# Reading a nanobody interface on a head-tail connector protein

The target is a head-tail connector protein from Beijerinckiaceae, possibly a single domain of it.

Target sequence: MTDYIDLADLKAHLNIIGNDDDELLNSKISAASEWIDTWILPLDPLLPVPNPLREAVRKLAADFYEHRESSNNEATIETQFDVFILLLPYREFEF

Starting nanobody: QVQLQESGGGLVQAGGSLRLSCAKSGRNFEILVMGWFRQAPGKEREFVAAINWSGGRTNYADSVKGRFTILRDKGMNTAYLQMNSLEPEDTAVYYCAADLFDLRTGGPESFWGQGTQVTVSS

Modelled complex:
Amino acid sequence: MTDYIDLADLKAHLNIIGNDDDELLNSKISAASEWIDTWILPLDPLLPVPNPLREAVRKLAADFYEHRESSNNEATIETQFDVFILLLPYREFEF
Amino acid sequence: QVQLQESGGGLVQAGGSLRLSCAKSGRNFEILVMGWFRQAPGKEREFVAAINWSGGRTNYADSVKGRFTILRDKGMNTAYLQMNSLEPEDTAVYYCAADLFDLRTGGPESFWGQGTQVTVSS
């Protein structure tokens, strides 16, 4: 399982203290982690997830959660741009 | 439409300097990375330098480290490549390249300039 952050991390980020949305929050962490994986080079699974990628998942999963009424896991363009900035060290130049 | 407007090439004697510029124009795209590649006749295009737009982190090919410096001016959407201590082996067409974020679709896209000739005579 390569979810980049755990549930407690996301709940702390969102200031959520109850458990009612735990399953939903986990699904958003997984969706965000998988989305980020499509844009970066493979990580070494023996090393901890780098902090910039943890922040990227945190931002993206929070945005997915706050816009969960959409039928798609679509983040705002501003969130996606901020996330891509965090991904840059983990992308190859594809010129 | 997006354009990468290049300038600054030309003929220079060995040991001299040149400064290349690449200005991004057009709406709906934000710069993620800008940089340069070069291609000498009969050779494959090779990476020269790049700069991450937000944090300013730079990367250089080993062959140009210490001689070339890449800079950016965020307000003018322009990158500069300062090329010092030029050698005949630096002779090539230099291509500006950019990784831009499409504000309408939410994804990155690569763009290339038309290229600028740099010629270093001995």
């Amino acid at each position: 399982m390569t979810d980049y952050i755990d549930l407690a991390d996301l709940k702390a980020h969102l200031n959520i203290i109850g458990n009612d949305d735990d399953e939903l929050l986990n699904s958003k962490i997984s969706a965000a982690s998988e989305w980020i994986d499509t844009w970066i080079l493979p990580l070494d699974p023996l090393l901890p997830v780098p902090n910039p990628l943890r922040e990227a998942v945190r931002k993206l999963a929070a945005d997915f959660y706050e816009h969960r009424e959409s039928s798609n896991n679509e983040a705002t363009i501003e969130t996606q741009f901020d996330v891509f900035i965090l991904l840059l060290p983990y992308r190859e130049f594809e010129f | 439409q997006v354009q990468l407007q290049e300038s600054g090439g030309g003929l220079v004697q060995a040991g001299g300097s040149l400064r290349l510029s690449c200005a991004k124009s057009g709406r709906n795209f934000e710069i993620l990375v800008m940089g340069w590649f070069r291609q000498a006749p009969g050779k494959e295009r090779e990476f020269v330098a790049a700069i991450n737009w937000s944090g300013g982190r730079t990367n250089y090919a080993d062959s140009v480290k210490g001689r070339f410096t890449i800079l950016r001016d965020k307000g003018m959407n322009t990158a500069y490549l300062q090329m010092n201590s030029l050698e005949p082996e630096d002779t090539a067409v230099y291509y500006c390249a950019a990784d831009l974020f499409d504000l309408r679709t939410g994804g990155p896209e690569s763009f290339w300039g038309q290229g600028t000739q740099v010629t270093v005579s001995s």

The site has two parts: a mostly hydrophobic helical surface (target W39, I77, Q80, F81, F84, I85 and L88) and a tail mixing charged and aromatic residues (target R91, E92, F93, E94 and F95). Numbering is sequential along each chain, without an antibody scheme, and residues not marked as the target's belong to the binder.

All structures and binding effects here are computed, not measured. Each round edits the reference, the best design so far, which is initially the starting nanobody.

## Round 1

N52D+R57T changes two CDR2 residues: N52 rests against target L88, and R57 grazes target P89. The pair leaves the predicted stability of the complex about unchanged. D52 only brushes target L88 and T57 makes no lasting contact, suggesting that neither original residue contributes much.

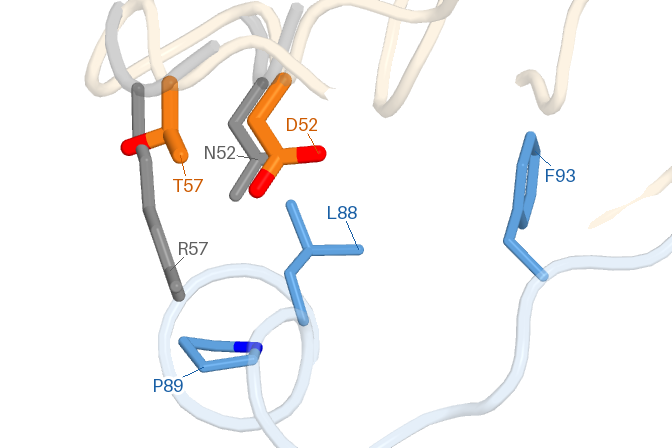
N52D+R57T near target L88, P89 and F93, with old side chains gray, new ones orange and target residues blue. These views use one predicted model apiece and draw its polar contacts as dashes; the text counts only contacts that most of the models share.

## Round 2

N52R+R57A revisits the same residues beside target L88 and P89. Neither variant nor reference is clearly the better predicted binder. R52 reaches both target residues while A57 has no stable partner, so a small gain may offset a small loss.

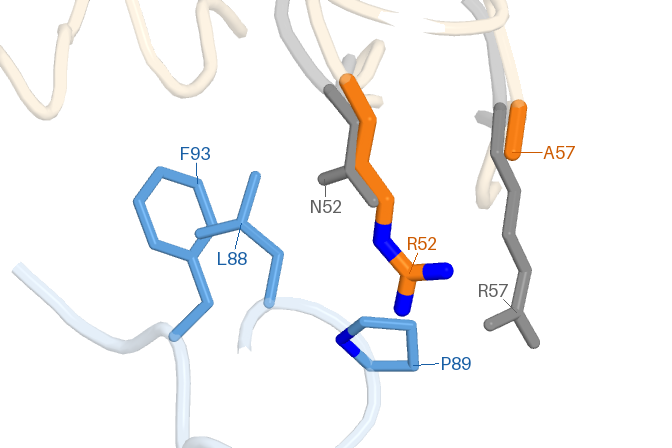
N52R+R57A near target L88, P89 and F93.

## Round 3

N52R+L103M replaces N52, on target L88, and CDR3's L103, which skims target I77. The variant shows better predicted binding and becomes the reference. R52 only grazes target P89, but M103 lies against target I77 and F81. Flexible methionine may fit this hydrophobic patch better, though its effect is not isolated.

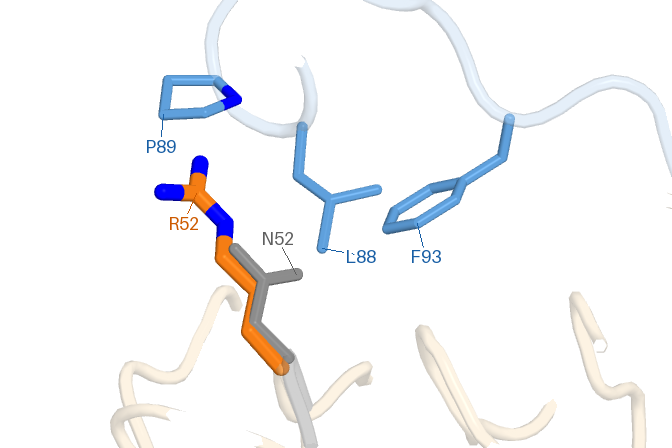
N52R near target L88, P89 and F93.

## Round 4

L32K+P108L alters CDR1's L32, nestled against target F81, F84 and L88, and CDR3's P108, against target W39 and F84. The pair greatly hinders predicted binding. No reliable bound arrangement emerges. Burying lysine's charge or losing proline's rigidity could each be responsible.

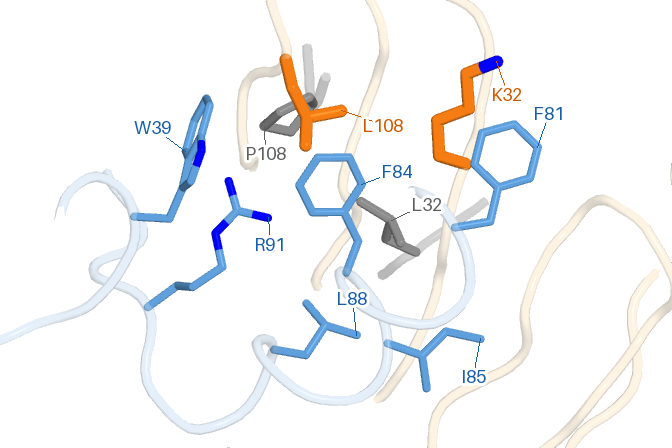
L32K+P108L near target W39, F81, F84 and L88.

## Round 5

S54L+F101M changes CDR2's S54, on target I85, and CDR3's F101, on target Q80, F81 and F84. Predicted target engagement falls far below the reference's. The binder cannot be placed confidently, perhaps because methionine lacks the flat aromatic face or leucine crowds position 54.

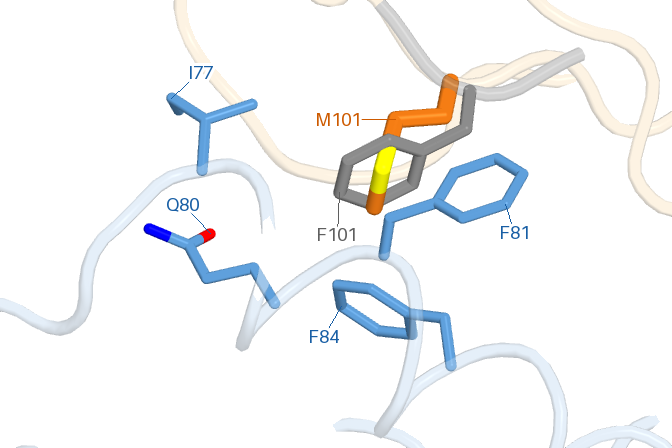
F101M near target I77, Q80, F81 and F84.

## Round 6

In R57A+D99E+T105K, R57 starts without a steady contact. In CDR3, D99 forms a salt bridge with target R91 and touches target F95, while T105 grazes target I77. The predicted interaction benefits, and all three edits carry forward.

E99 keeps the bridge, while A57 and K105 brush target F93 and I77, respectively. R52 gains a hydrogen bond to the backbone of target R91 and A50 meets target F95, though V33 leaves target L88. The longer acid or the smaller residue 57 may let the tail settle against CDR2.

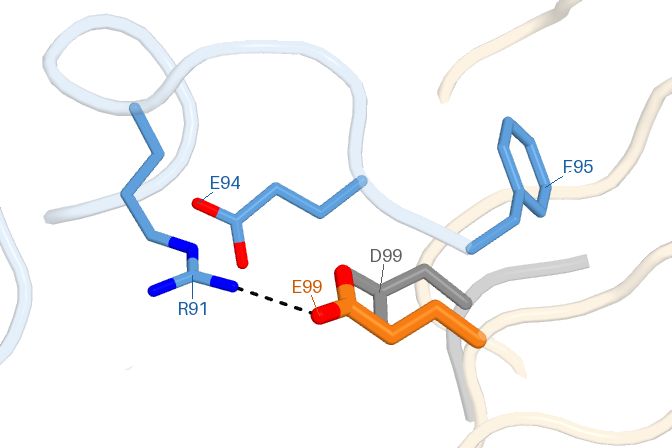
D99E near target R91, E94 and F95.

## Round 7

G35S+E99L+D102Q replaces the acid paired with target R91, along with G35 and D102, which lightly touch target F95 and I77, respectively. The edits destabilize the modelled complex. S35 and L99 both contact target F95, but the bridge disappears, as does R52's hydrogen bond to target L88. Added packing apparently cannot replace these polar links.

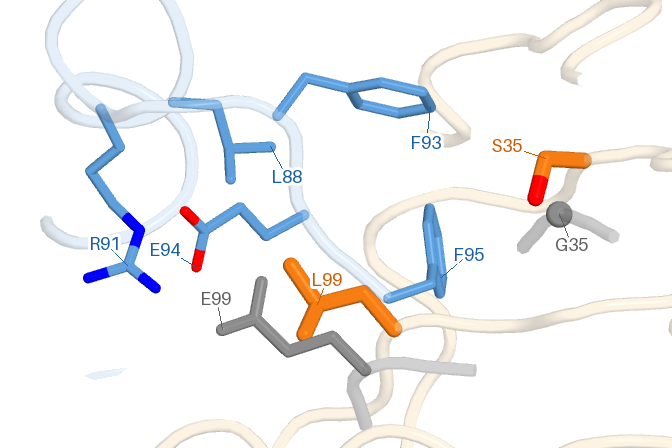
G35S+E99L near target R91, F93, E94 and F95.

## Round 8

L32G+V33T+R104N changes L32 on the helical surface, V33 on target F93 and F95, and R104 at the edge of target I77. The reference is by far the better predicted binder. G32 scarcely reaches target F84 and L88, T33 keeps only target F95, and N104 stays peripheral. Losing leucine's hydrophobic bulk is a plausible cause.

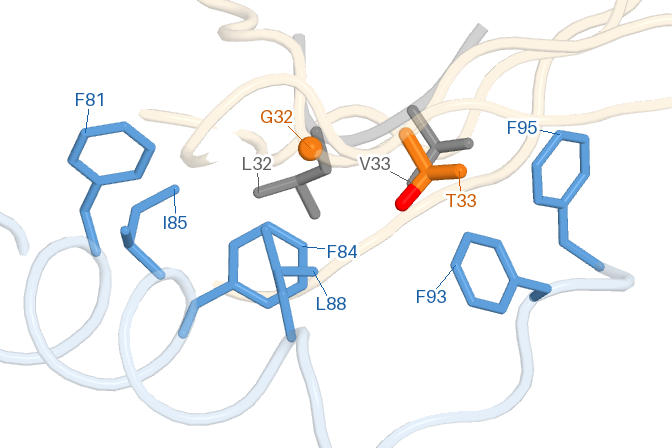
L32G+V33T near target F81, F84, L88, F93 and F95.

## Round 9

L32T+A97W+A98Y edits the same helix-facing leucine and two CDR3 alanines: A97 contacts target F95, and A98 just reaches it. The variant shows much poorer predicted binding. Its placement is uncertain; two large rings may crowd the tail, and threonine may cover the helix poorly.

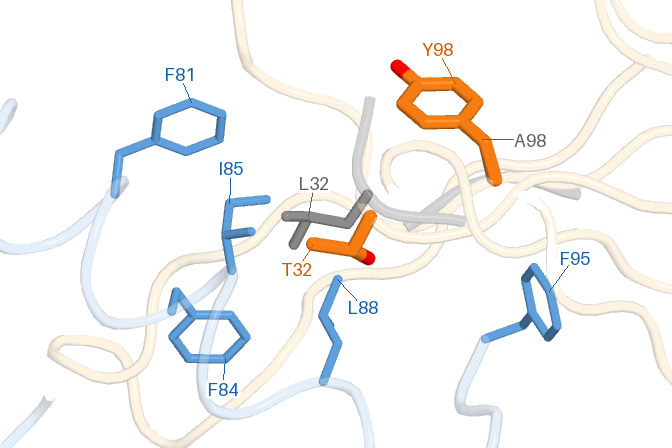
L32T+A98Y laid onto the reference pose, near target F81, F84, L88 and F95.

## Round 10

F101S+P108E replaces residues that together cover target W39, Q80, F81 and F84. For this binder, the pair severely hinders predicted binding. No dependable pose results. A small polar residue and an acid probably suit this aromatic surface poorly.

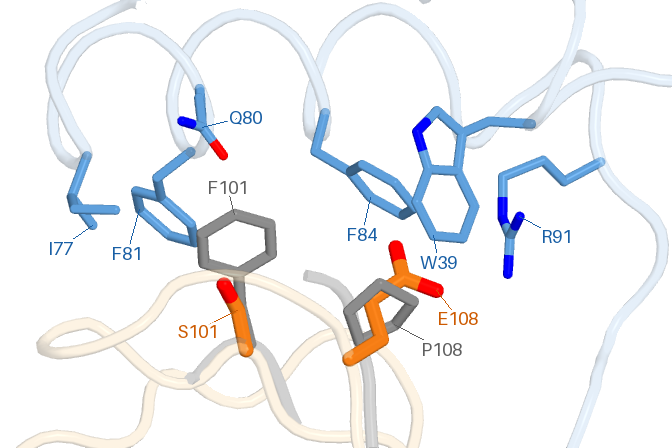
F101S+P108E laid onto the reference pose, near target W39, Q80, F81 and F84.

## Round 11

V33S+M103L+K105T changes V33, on target F93 and F95, M103, on target I77 and F81, and K105, which skims target I77. Predicted engagement is comparable to that of the reference, which stays. S33 keeps both aromatic contacts, while L103 and T105 only graze target I77. R52 gains a hydrogen bond to the backbone of target E92, possibly offsetting the lost methionine contacts.

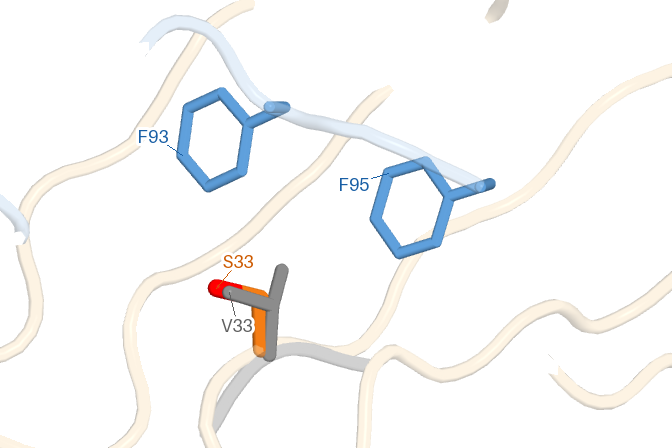
V33S near target F93 and F95.

## Round 12

L32T+R52V+F101L alters two residues lying on target F81 and F84, plus R52, which hydrogen-bonds to the backbone of target L88 and R91. The predicted interaction suffers greatly. Without a trustworthy pose the cause is unclear, but valine's side chain cannot form those bonds, and the other edits shrink hydrophobic side chains.

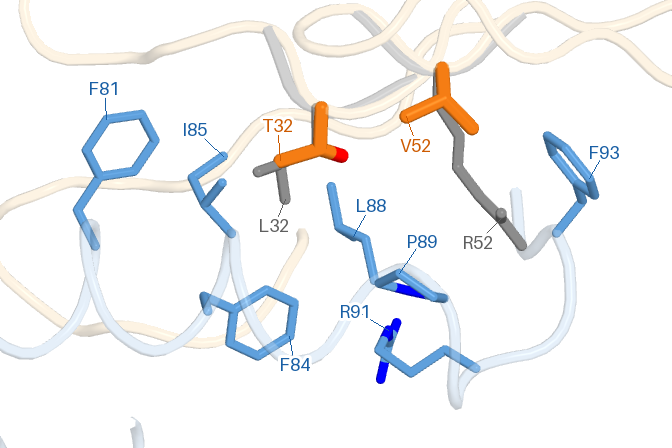
L32T+R52V laid onto the reference pose, near target F81, F84, L88 and R91.

## Round 13

L32F+R52T again changes the leucine on target F81, F84 and L88 and the arginine holding the target's backbone. The pair strongly destabilizes the modelled complex. F32 adds target I85, but T52 has no lasting contact, the binder shifts, and V33 and A50 lose target F95. Lost hydrogen bonds, an oversized ring or both may explain this.

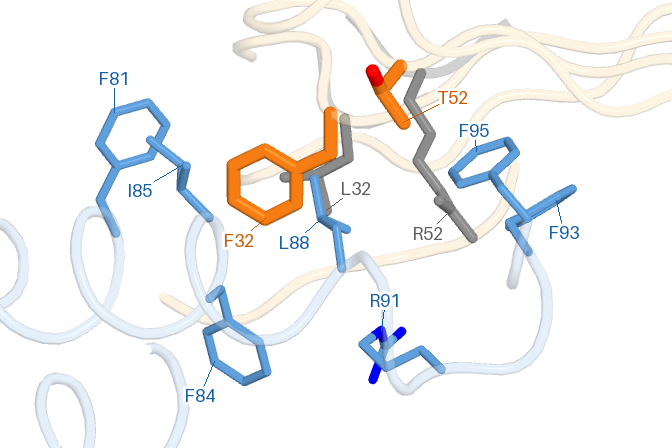
L32F+R52T near target F81, F84, I85, L88 and R91.

## Round 14

V33T+N59L changes V33, against target F93 and F95, and CDR2's N59, against target F93. Of the two designs, the variant is the better predicted binder and becomes the reference. Both positions keep their partners, and R52 adds a hydrogen bond to the backbone of target E92. Leucine may suit the aromatic ring better. The same bond appears with S33 in round 11, so a hydroxyl at 33 may encourage it.

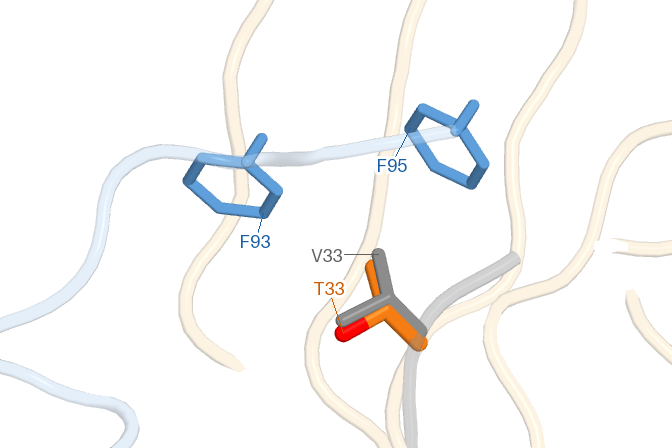
V33T near target F93 and F95.

## Round 15

E30Y+E99R replaces CDR1's E30, on target F81, and E99, which pairs with target R91 but lies near the like-charged target E94. Predicted engagement is sharply reduced. Y30 keeps its partner, while R99 bridges to target E94 instead. L32 loses target F81, and R52 its bond to target E92. The new bridge seems a poor substitute, although tyrosine may share the blame.

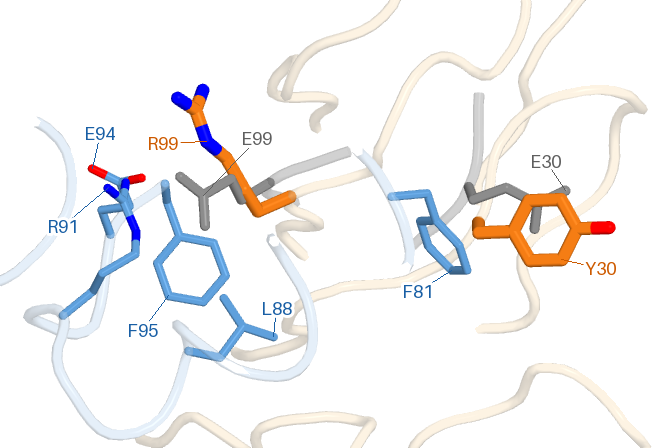
E30Y+E99R near target F81, R91, E94 and F95.

## Round 16

G35K+S110K changes two neighbors of target F95: G35 grazes it and S110 rests against it. The variant shows poorer predicted binding. Both lysines contact that ring, and K35 bonds to the backbone of target F93. However, T33 and A50 lose target F95 and R52 loses target E92, suggesting that the added bulk displaces the tail.

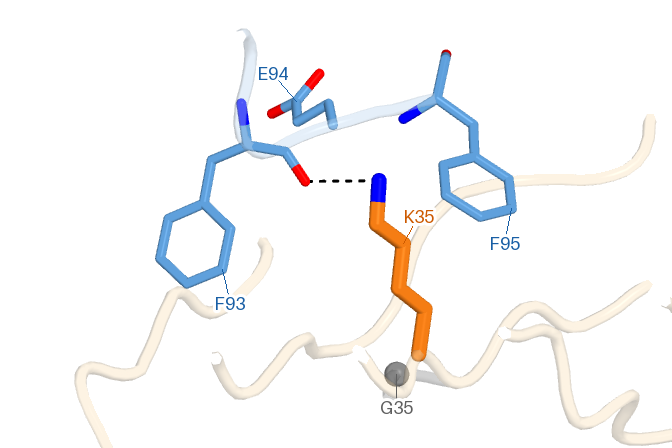
G35K near target F93, E94 and F95.

## Round 17

A50E+E99W+F101E replaces A50, against target F93 and F95, E99, bridged to target R91, and F101 on the helical surface. The edits greatly hinder predicted binding. No convincing pose is found, plausibly because two acids face aromatic patches and the bridging charge is gone.

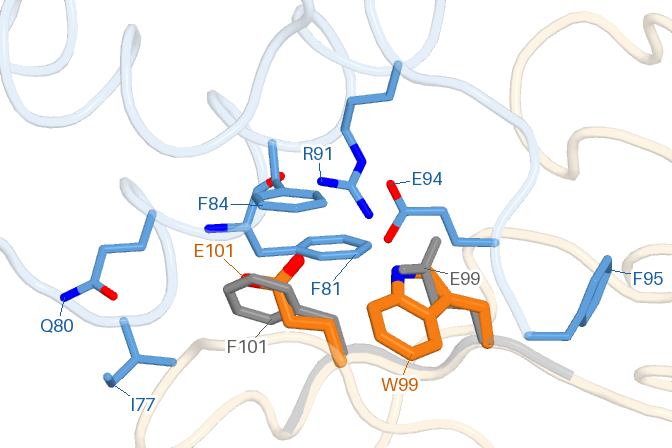
E99W+F101E laid onto the reference pose, near target F81, F84, R91 and F95.

## Round 18

R52N+M103L restores two starting residues. Beforehand, R52 bonds to the backbone of target L88, R91 and E92, and M103 covers target I77 and F81. The predicted interaction suffers badly. N52 touches only target F93, and L103 skims target I77. Since M103L is tolerated alongside other edits in round 11, the lost arginine bonds are the likelier cause.

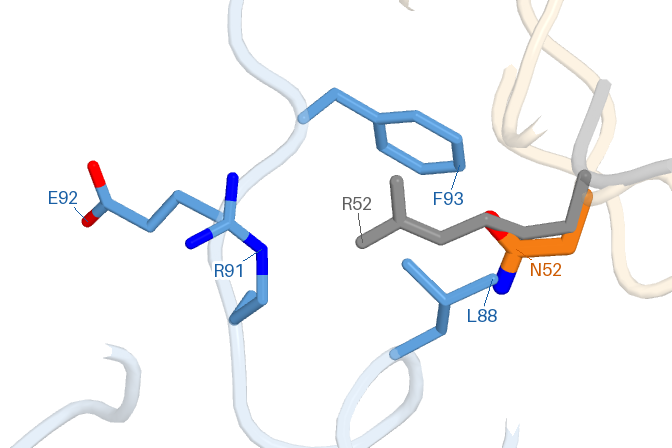
R52N near target L88, R91, E92 and F93.

## What the predictions favor

The best design comes from round 14. It carries V33T+N52R+R57A+N59L+D99E+L103M+T105K and is predicted to bind far better than the start, with a confidently modelled interface.

Final sequence: QVQLQESGGGLVQAGGSLRLSCAKSGRNFEILTMGWFRQAPGKEREFVAAIRWSGGATLYADSVKGRFTILRDKGMNTAYLQMNSLEPEDTAVYYCAAELFDMRKGGPESFWGQGTQVTVSS

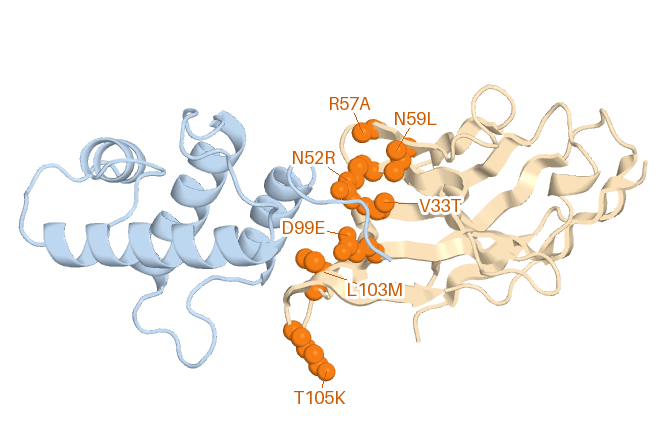
The final complex, with the target pale blue, the binder pale orange and side chains that differ from the start as orange spheres.

On the helical surface, the predictions favor hydrophobic L32, F101 and P108 against target W39, F81 and F84. Every variant that alters any of them fares far worse, although always with other edits present. M103 extends the patch to target I77 but appears more replaceable.

Along the tail, they favor arginine at 52 to bond with the target's backbone and an acid at 99 to pair with target R91. Target F93 and F95 lie among the small T33, A50, A97 and S110, bordered by the larger hydrophobic F37, L59 and W112.

The predictions argue against new charges facing the aromatic patches, bulky replacements for the small residues around target F95, and giving up either polar anchor, even in exchange for extra contacts nearby.